# Changing a minibinder against an archaeal thioredoxin-like protein

The target is a thioredoxin-like fold domain-containing protein from Archaea.

Target sequence: MKIKVIGSGCPTCTKLHQWVVKLKEEGKINADVEYSKDINELIELGVMGSPALVIDGKVANVGMPENEEKLLNIIKKSSK

Starting binder: SPEAEREFQRIAGEFFDLVNEFRMLVEANPEGDWERKKAYLRRMVRKLKQIVRVGFPEKALILYRNLKRFVRDLTGDPELERILEEFEQ

Computed backbone of the complex, before any changes:
Amino acid sequence: MKIKVIGSGCPTCTKLHQWVVKLKEEGKINADVEYSKDINELIELGVMGSPALVIDGKVANVGMPENEEKLLNIIKKSSK
Amino acid sequence: SPEAEREFQRIAGEFFDLVNEFRMLVEANPEGDWERKKAYLRRMVRKLKQIVRVGFPEKALILYRNLKRFVRDLTGDPELERILEEFEQ
């Protein structure tokens, strides 16, 4: 599973990336995690929001999830 | 040029930050706070014009079209969507 966080580098975007890394470090997900600050990727995806959570090339979420539990549920739903 | 691309990335990042703040404002205040909503939209328009000025008019146009659709879908308010048309002047 490949997870990419795309954002502007703002605190919210960095926090989402940190949450994904934390879930991986805790063994709750098994994924390659990437963070991109290339805004061209948001334009190409056609999303109007940041950060974007991309799982295996598909947009799974736009914006900040409410909490880590919600983020984990989004990732687990996309991994099936 | 690498300098122009770096400026584009900075300005576009600020643009997306404004979009995020606007979305949160609308979600928290669906029926009010119109002056702050309009102020955010005008700031977004200024960022789009800056993107044109640093050499990326095609990307600014893509963002403009997507932003109009986003604001229409999020707010359902033609007055707010019409503010964005200041980009076209």
């Amino acid at each position: 599973m490949k997870i990419k966080v795309i954002g502007s580098g703002c605190p919210t975007c960095t926090k989402l990336h940190q949450w994904v890394v934390k879930l991986k470090e805790e063994g709750k997900i098994n994924a390659d995690v990437e963070y991109s600050k290339d805004i061209n990727e948001l334009i190409e995806l056609g999303v109007m929001g940041s950060p974007a959570l991309v799982i295996d090339g598909k947009v799974a979420n736009v914006g900040m999830p409410e909490n880590e539990e919600k983020l984990l549920n989004i990732i687990k739903k996309s991994s099936k | 040029s690498p300098e122009a691309e770096r400026e584009f990335q900075r300005i576009a990042g600020e643009f997306f930050d404004l979009v995020n703040e606007f979305r949160m404002l609308v979600e928290a205040n669906p029926e009010g706070d119109w002056e702050r909503k309009k102020a955010y939209l005008r700031r977004m328009v200024r960022k789009l014009k800056q993107i044109v000025r640093v050499g990326f008019p095609e990307k600014a146009l893509i963002l403009y079209r997507n932003l109009k659709r986003f604001v229409r879908d999020l707010t359902g308010d033609p007055e707010l969507e019409r503010i964005l048309e200041e980009f076209e002047q």

All structures and effects on binding described here are computed predictions, not laboratory measurements.

## G13→N + R23→S

Does G13→N + R23→S help, hurt or make no difference? It hurts predicted binding. On the binder's first helix, N13 rests against target S8, which glycine only grazed, while S23 gives up arginine's faint contact with target G63. Binder D17 also loses its hydrogen bond to S8. Either change could be responsible, and the starting sequence remains the working design.

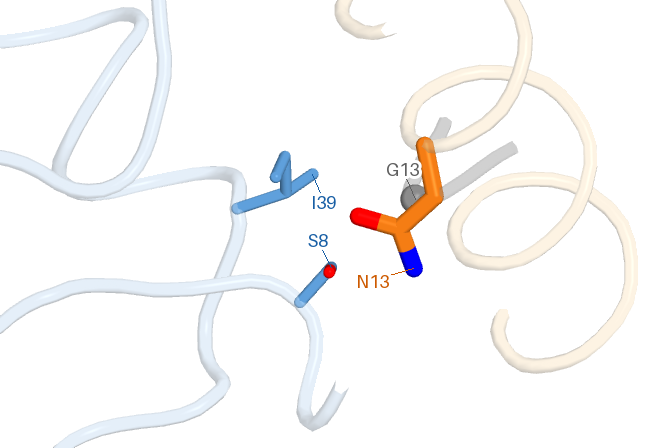
G13→N near target S8 and I39, with the old side chain gray, the new one orange and target residues blue. Dashes in these pictures mark polar contacts in a single prediction; the text goes by what most predictions agree on, which may be fewer bonds.

## L63→I + L67→Y

What's the verdict on L63→I + L67→Y? Unfavorable: predicted binding is much weaker. Both third-helix positions keep their partners, 63 against target I43 and 67 against target M48. The contacts don't explain the drop, though the new shapes may fit these hydrophobic residues less well.

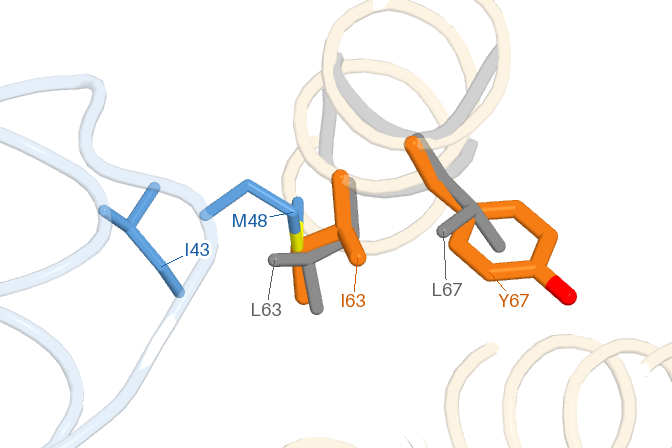
L63→I + L67→Y beside target I43 and M48.

## F15→Y + N66→R

Does F15→Y + N66→R strengthen or weaken the complex? It strengthens the modelled complex, and both changes enter the working design. On the first helix, Y15 only brushes target M48, where F15 packed. On the third, R66 trades asparagine's contact with M48 for a hydrogen bond to the backbone of target I43.

Binder F16 shifts from M48 to I43 and gains a backbone-to-backbone hydrogen bond with target S50, while binder V19 meets target G49. Arginine's reach plausibly helps, but this variant cannot separate the changes.

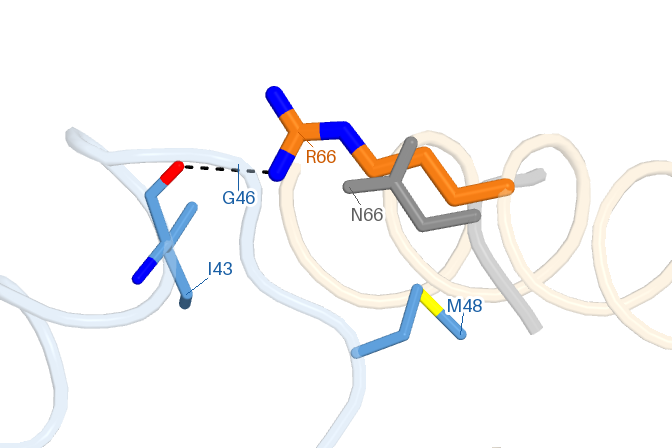
N66→R with target I43, G46 and M48.

## I62→L

Should I expect I62→L to leave binding intact or alter it? Expect it to improve, so L62 joins the working design. This third-helix position had no stable contact with the target, and leucine only grazes target I43. That hardly explains the gain; leucine's greater preference for helices may contribute.

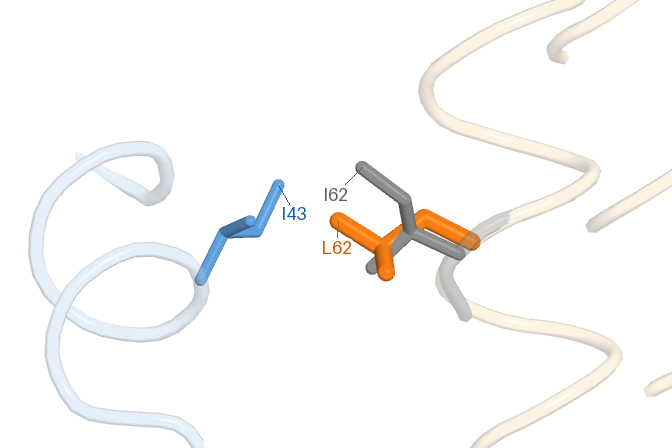
I62→L near target I43.

## E5→D + F16→I

Does E5→D + F16→I weaken or strengthen binding? It sharply weakens predicted binding. On the first helix, the shorter D5 escapes the like charge of target D38 but loses the hydrogen bond to target N40. Binder F16 lay against target I39, L42, I43 and G49; I16 reaches only G49 and S50, without the backbone bond to S50. Leaving that hydrophobic patch probably costs something, though D5 may too.

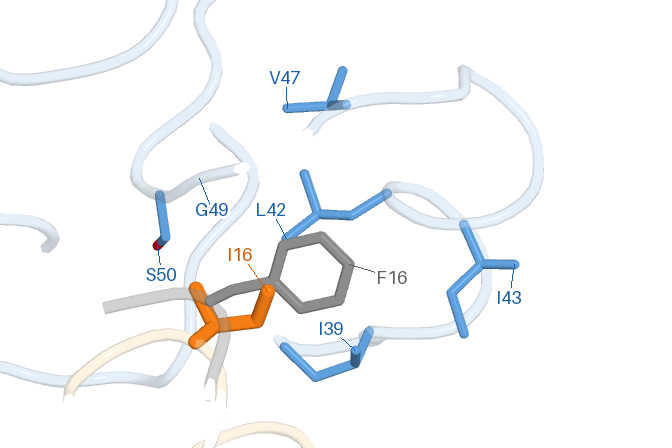
F16→I among target I39, L42, I43, G49 and S50.

## F70→L

How does F70→L rate: helpful, harmful or neutral? Very harmful, the model predicts. Leucine on the third helix still touches target M48, but binder L67 loses M48 and binder V19 loses target G49. New contacts from binder N20 to target S50 and binder R66 to M48 do not compensate. A flat ring may hold the methionine in a way leucine cannot.

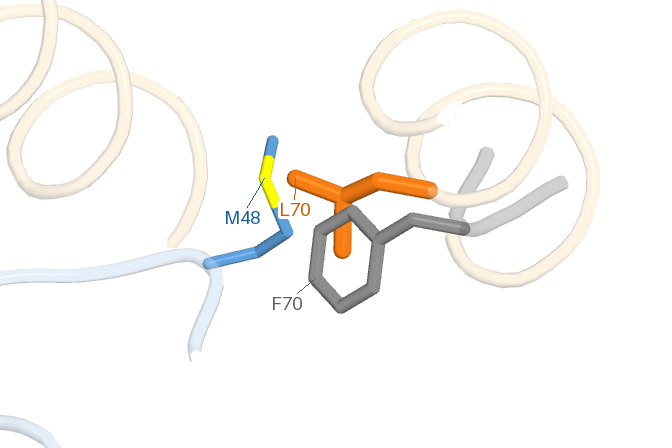
F70→L beside target M48.

## F16→R + N20→L

What's the binding verdict on F16→R + N20→L? Strongly unfavorable in the prediction. The variant cannot be placed reliably on the target, so its contacts are unknown. Binder N20 had only skimmed target G49, S50 and G63, whereas F16 covered the hydrophobic patch. Putting a charge there is a plausible cause, though unproven.

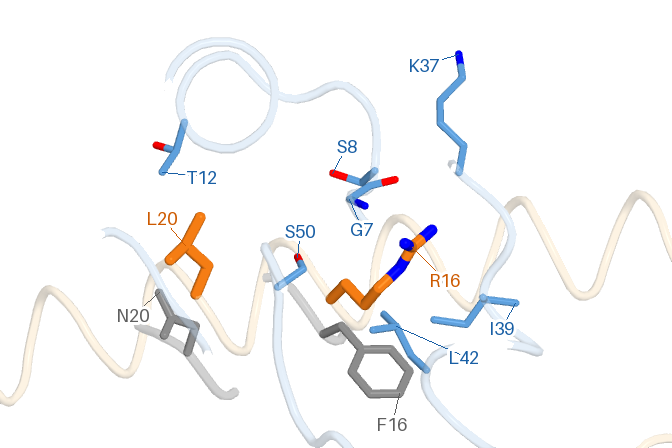
F16→R + N20→L with target residues including S8, I39, L42 and S50.

## N20→Y + E31→R

Is the complex stronger or weaker with N20→Y + E31→R? It is predicted to be stronger, and the working design takes both changes. Where asparagine made only glancing contact, Y20 lies against target G63 and hydrogen-bonds to the backbone of target M64. Glycine leaves a loop's backbone exposed, which suits a ring with a polar tip. Binder loop position 31 makes no lasting target contact before or after, so Y20 seems the likelier contributor, though it is not tested alone.

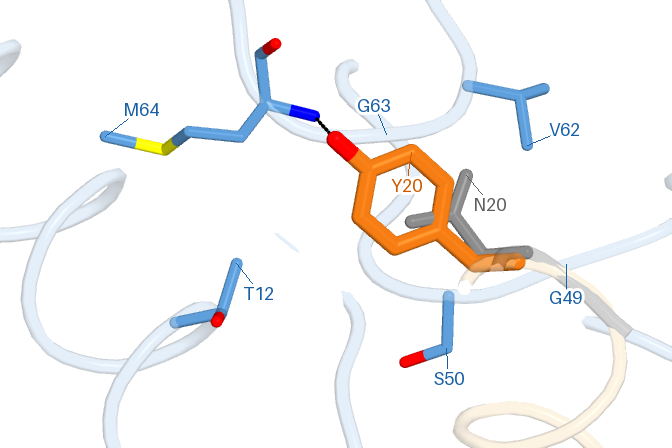
N20→Y near target G49, S50, G63 and M64.

## R23→M + L63→K

Should I expect R23→M + L63→K to alter binding? Yes, expect it to be far worse. No trustworthy arrangement of the complex emerges. In the working design, R23 hydrogen-bonds to the backbone of target V62, and L63 sits against target I43. Methionine's side chain cannot donate that bond, and lysine brings charge to a hydrophobic contact, so either could be at fault.

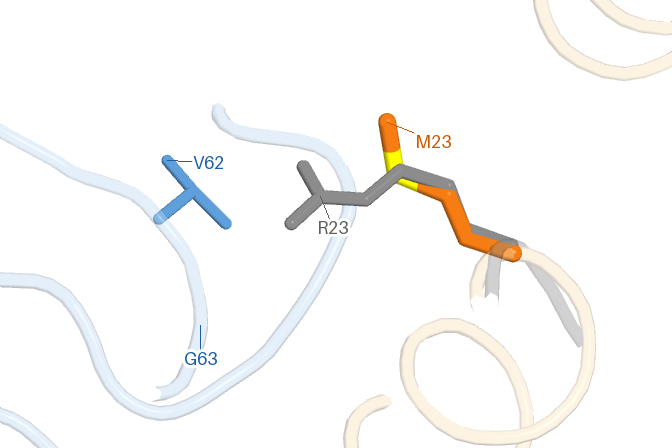
R23→M laid onto the earlier design's pose, near target V62 and G63.

## A12→L + R23→N

Does A12→L + R23→N weaken or strengthen binding? It greatly weakens computed binding. On the first helix, L12 keeps alanine's contact with target I39 and adds I43, but N23 loses the bond to target V62. Binder F16 also loses its backbone bond to target S50, and binder V19 leaves target G49. Extra bulk at 12 or lost reach at 23 could unsettle the helix.

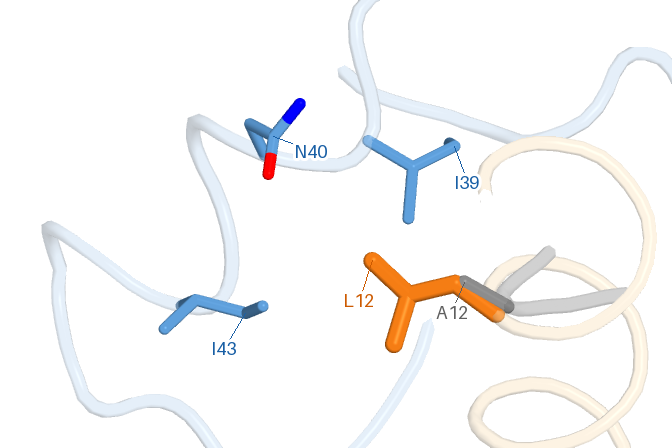
A12→L beside target I39, N40 and I43.

## D17→E + R23→Q

Is D17→E + R23→Q a help, a hindrance or neither? A large hindrance to predicted binding. On the first helix, E17 retains aspartate's hydrogen bond to target S8 and contact with target C10, but not its bond to target S50. Q23 makes no stable target contact. Again the binder's F16 and V19 lose their links to S50 and G49, suggesting a shared cause in replacing R23.

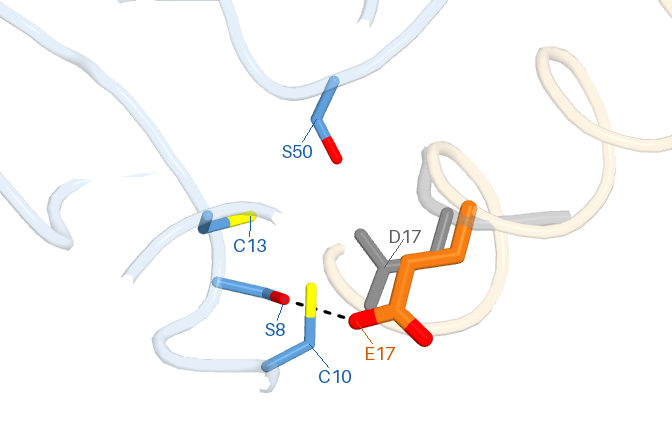
D17→E with target S8, C10, C13 and S50.

## F16→M

What's the verdict on F16→M? Indifferent: predicted binding is about the same, and the working design keeps F16. Methionine gives up target I39 and I43, but packs against L42, G49 and S50 and preserves the backbone bond to S50. A flexible hydrophobic side chain can apparently stand in for the ring.

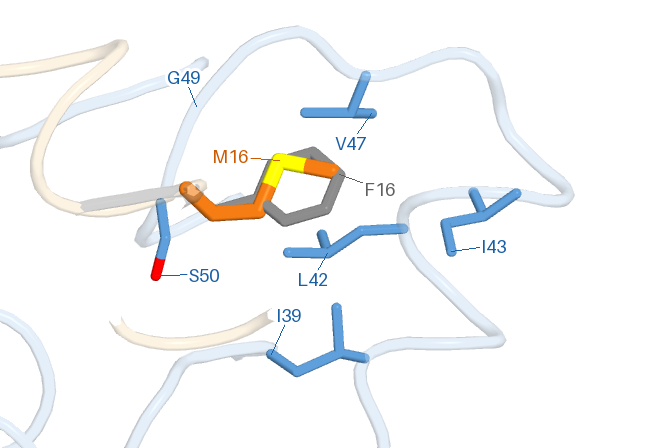
F16→M among target I39, L42, I43, G49 and S50.

## F16→Y + F70→H

Does F16→Y + F70→H strengthen or weaken the complex? Neither, by the prediction, so the pair is not adopted. Y16 keeps phenylalanine's contacts and adds target V47, while H70 stays against target M48. Target I43 loses binder L63 but gains binder F8. Histidine's tolerance here fits a preference for a ring at 70, although the changes could offset each other.

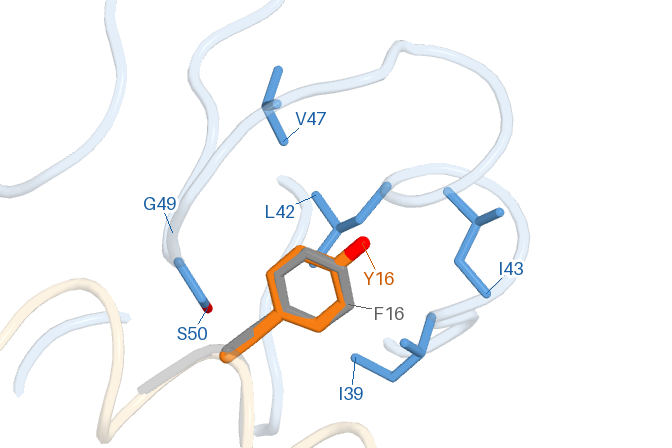
F16→Y with target I39, L42, I43, V47, G49 and S50.

## F16→N + R23→F

Should I expect F16→N + R23→F to leave binding intact? No, expect it to be much weaker. Small, polar N16 holds on to target G49 alone, losing the hydrophobic patch and the S50 bond. F23 offers no steady contact in place of arginine's bond to target V62. Both losses may matter.

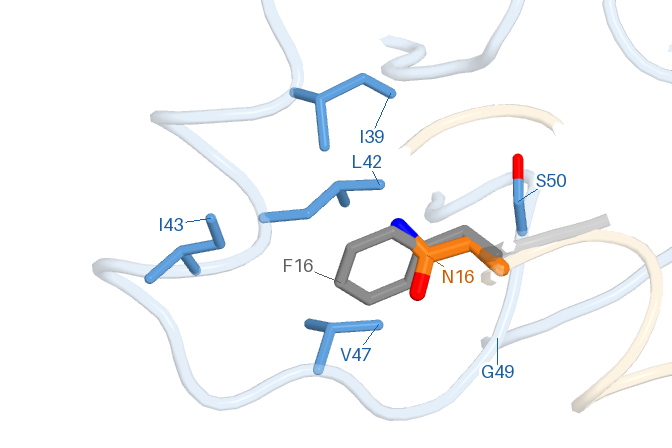
F16→N near target I39, L42, I43, G49 and S50.

## R23→L

Does R23→L weaken or strengthen binding? It weakens modelled binding severely. The bond to target V62 disappears, and so do binder F16's bond to target S50 and binder V19's contact with target G49. This variant isolates position 23. Arginine's long, positively charged hydrogen-bond donor appears to anchor the helix, and its loss could account for much of the decline in the M23, N23, Q23 and F23 variants.

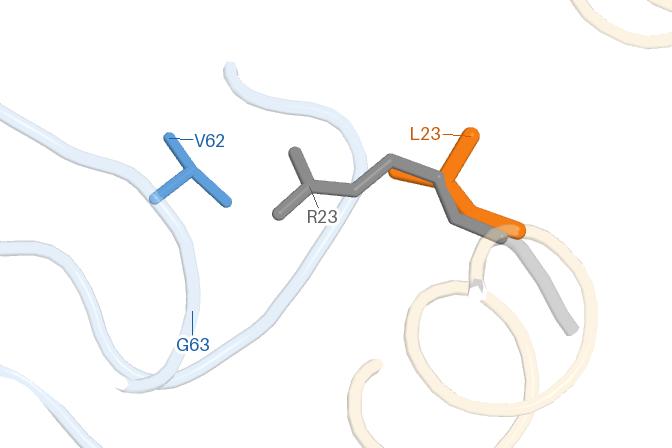
R23→L beside target V62 and G63.

## L63→P + F70→L

Does L63→P + F70→L help, hurt or do neither? It hurts predicted binding badly. P63 still meets target I43 and L70 still meets target M48, but binder R23 switches its hydrogen bond from the backbone of target V62 to that of M48. Proline tends to distort helices, yet F70→L was already very costly alone, so proline's share is unclear.

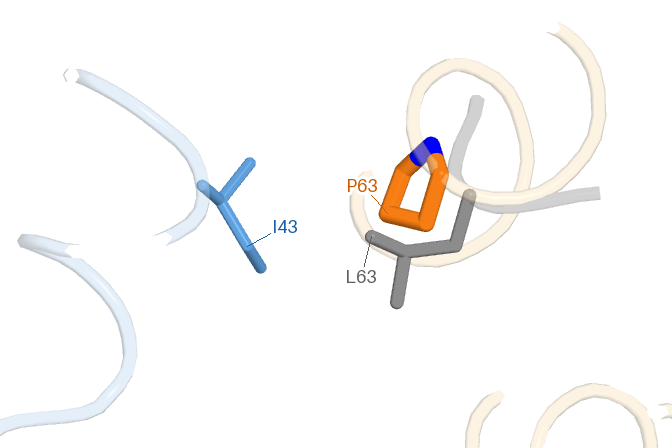
L63→P next to target I43.

## R66→E

What's the binding verdict on R66→E? Unfavorable: predicted binding is weaker, and R66 stays. In the working design, arginine bonds to the backbone of target I43 and leans on target M48; glutamate merely brushes target G46 and M48. It is shorter and cannot donate a hydrogen bond to a backbone carbonyl, which probably explains the loss.

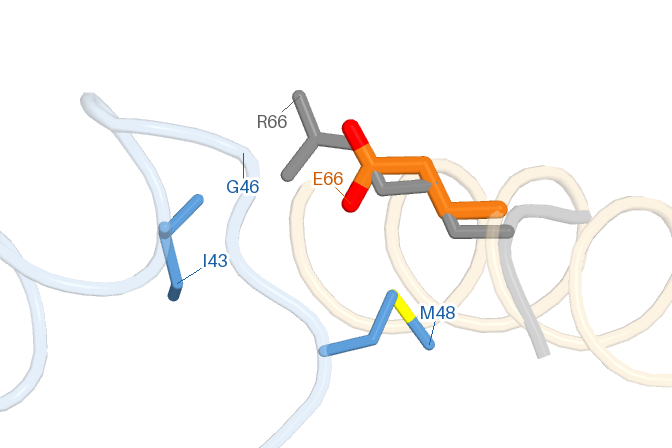
R66→E with target I43, G46 and M48.

## What this target wants from a binder

The best design carries F15→Y + N20→Y + E31→R + I62→L + N66→R. It is predicted to bind far better than the start, with a confidently modelled interface.

Final binder: SPEAEREFQRIAGEYFDLVYEFRMLVEANPRGDWERKKAYLRRMVRKLKQIVRVGFPEKALLLYRRLKRFVRDLTGDPELERILEEFEQ

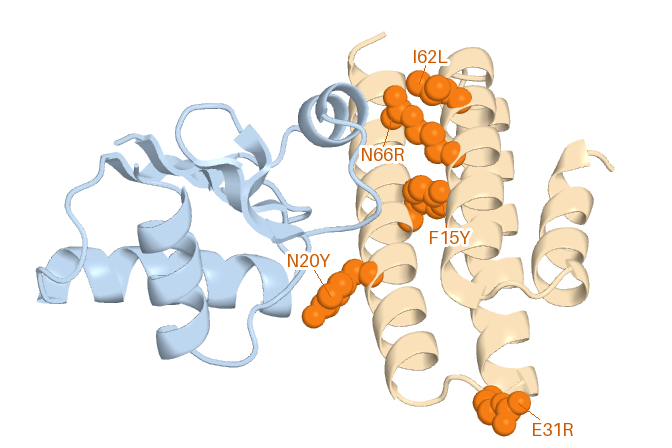
The whole final complex, with the target pale blue, the binder pale orange and side chains that differ from the start as orange spheres.

The predictions favor hydrophobic cover for target I39, L42, I43 and M48. Binder position 16 suits phenylalanine or methionine, and apparently tyrosine, all of which reach L42 and keep the backbone bond to target S50. Binder A12 and L63 flank that patch, while V19, L67 and a ring at 70 surround M48. Leucine is preferred to isoleucine at binder position 62, for uncertain reasons.

Around this center, the predictions favor long side chains that hydrogen-bond to the target's backbone: above all binder R23 to V62, then R66 to I43 and probably Y20 to M64. The best design also retains bonds from binder D17 to target S8 and S50, binder Q9 to target D38 and I39, and binder E5 and K59 to target N40.

In the binder, the predictions argue against replacing R23, placing leucine at 70 or placing glutamate at 66. Isoleucine, asparagine or arginine at 16, and lysine or proline at 63, also look risky, though that evidence comes only from paired changes.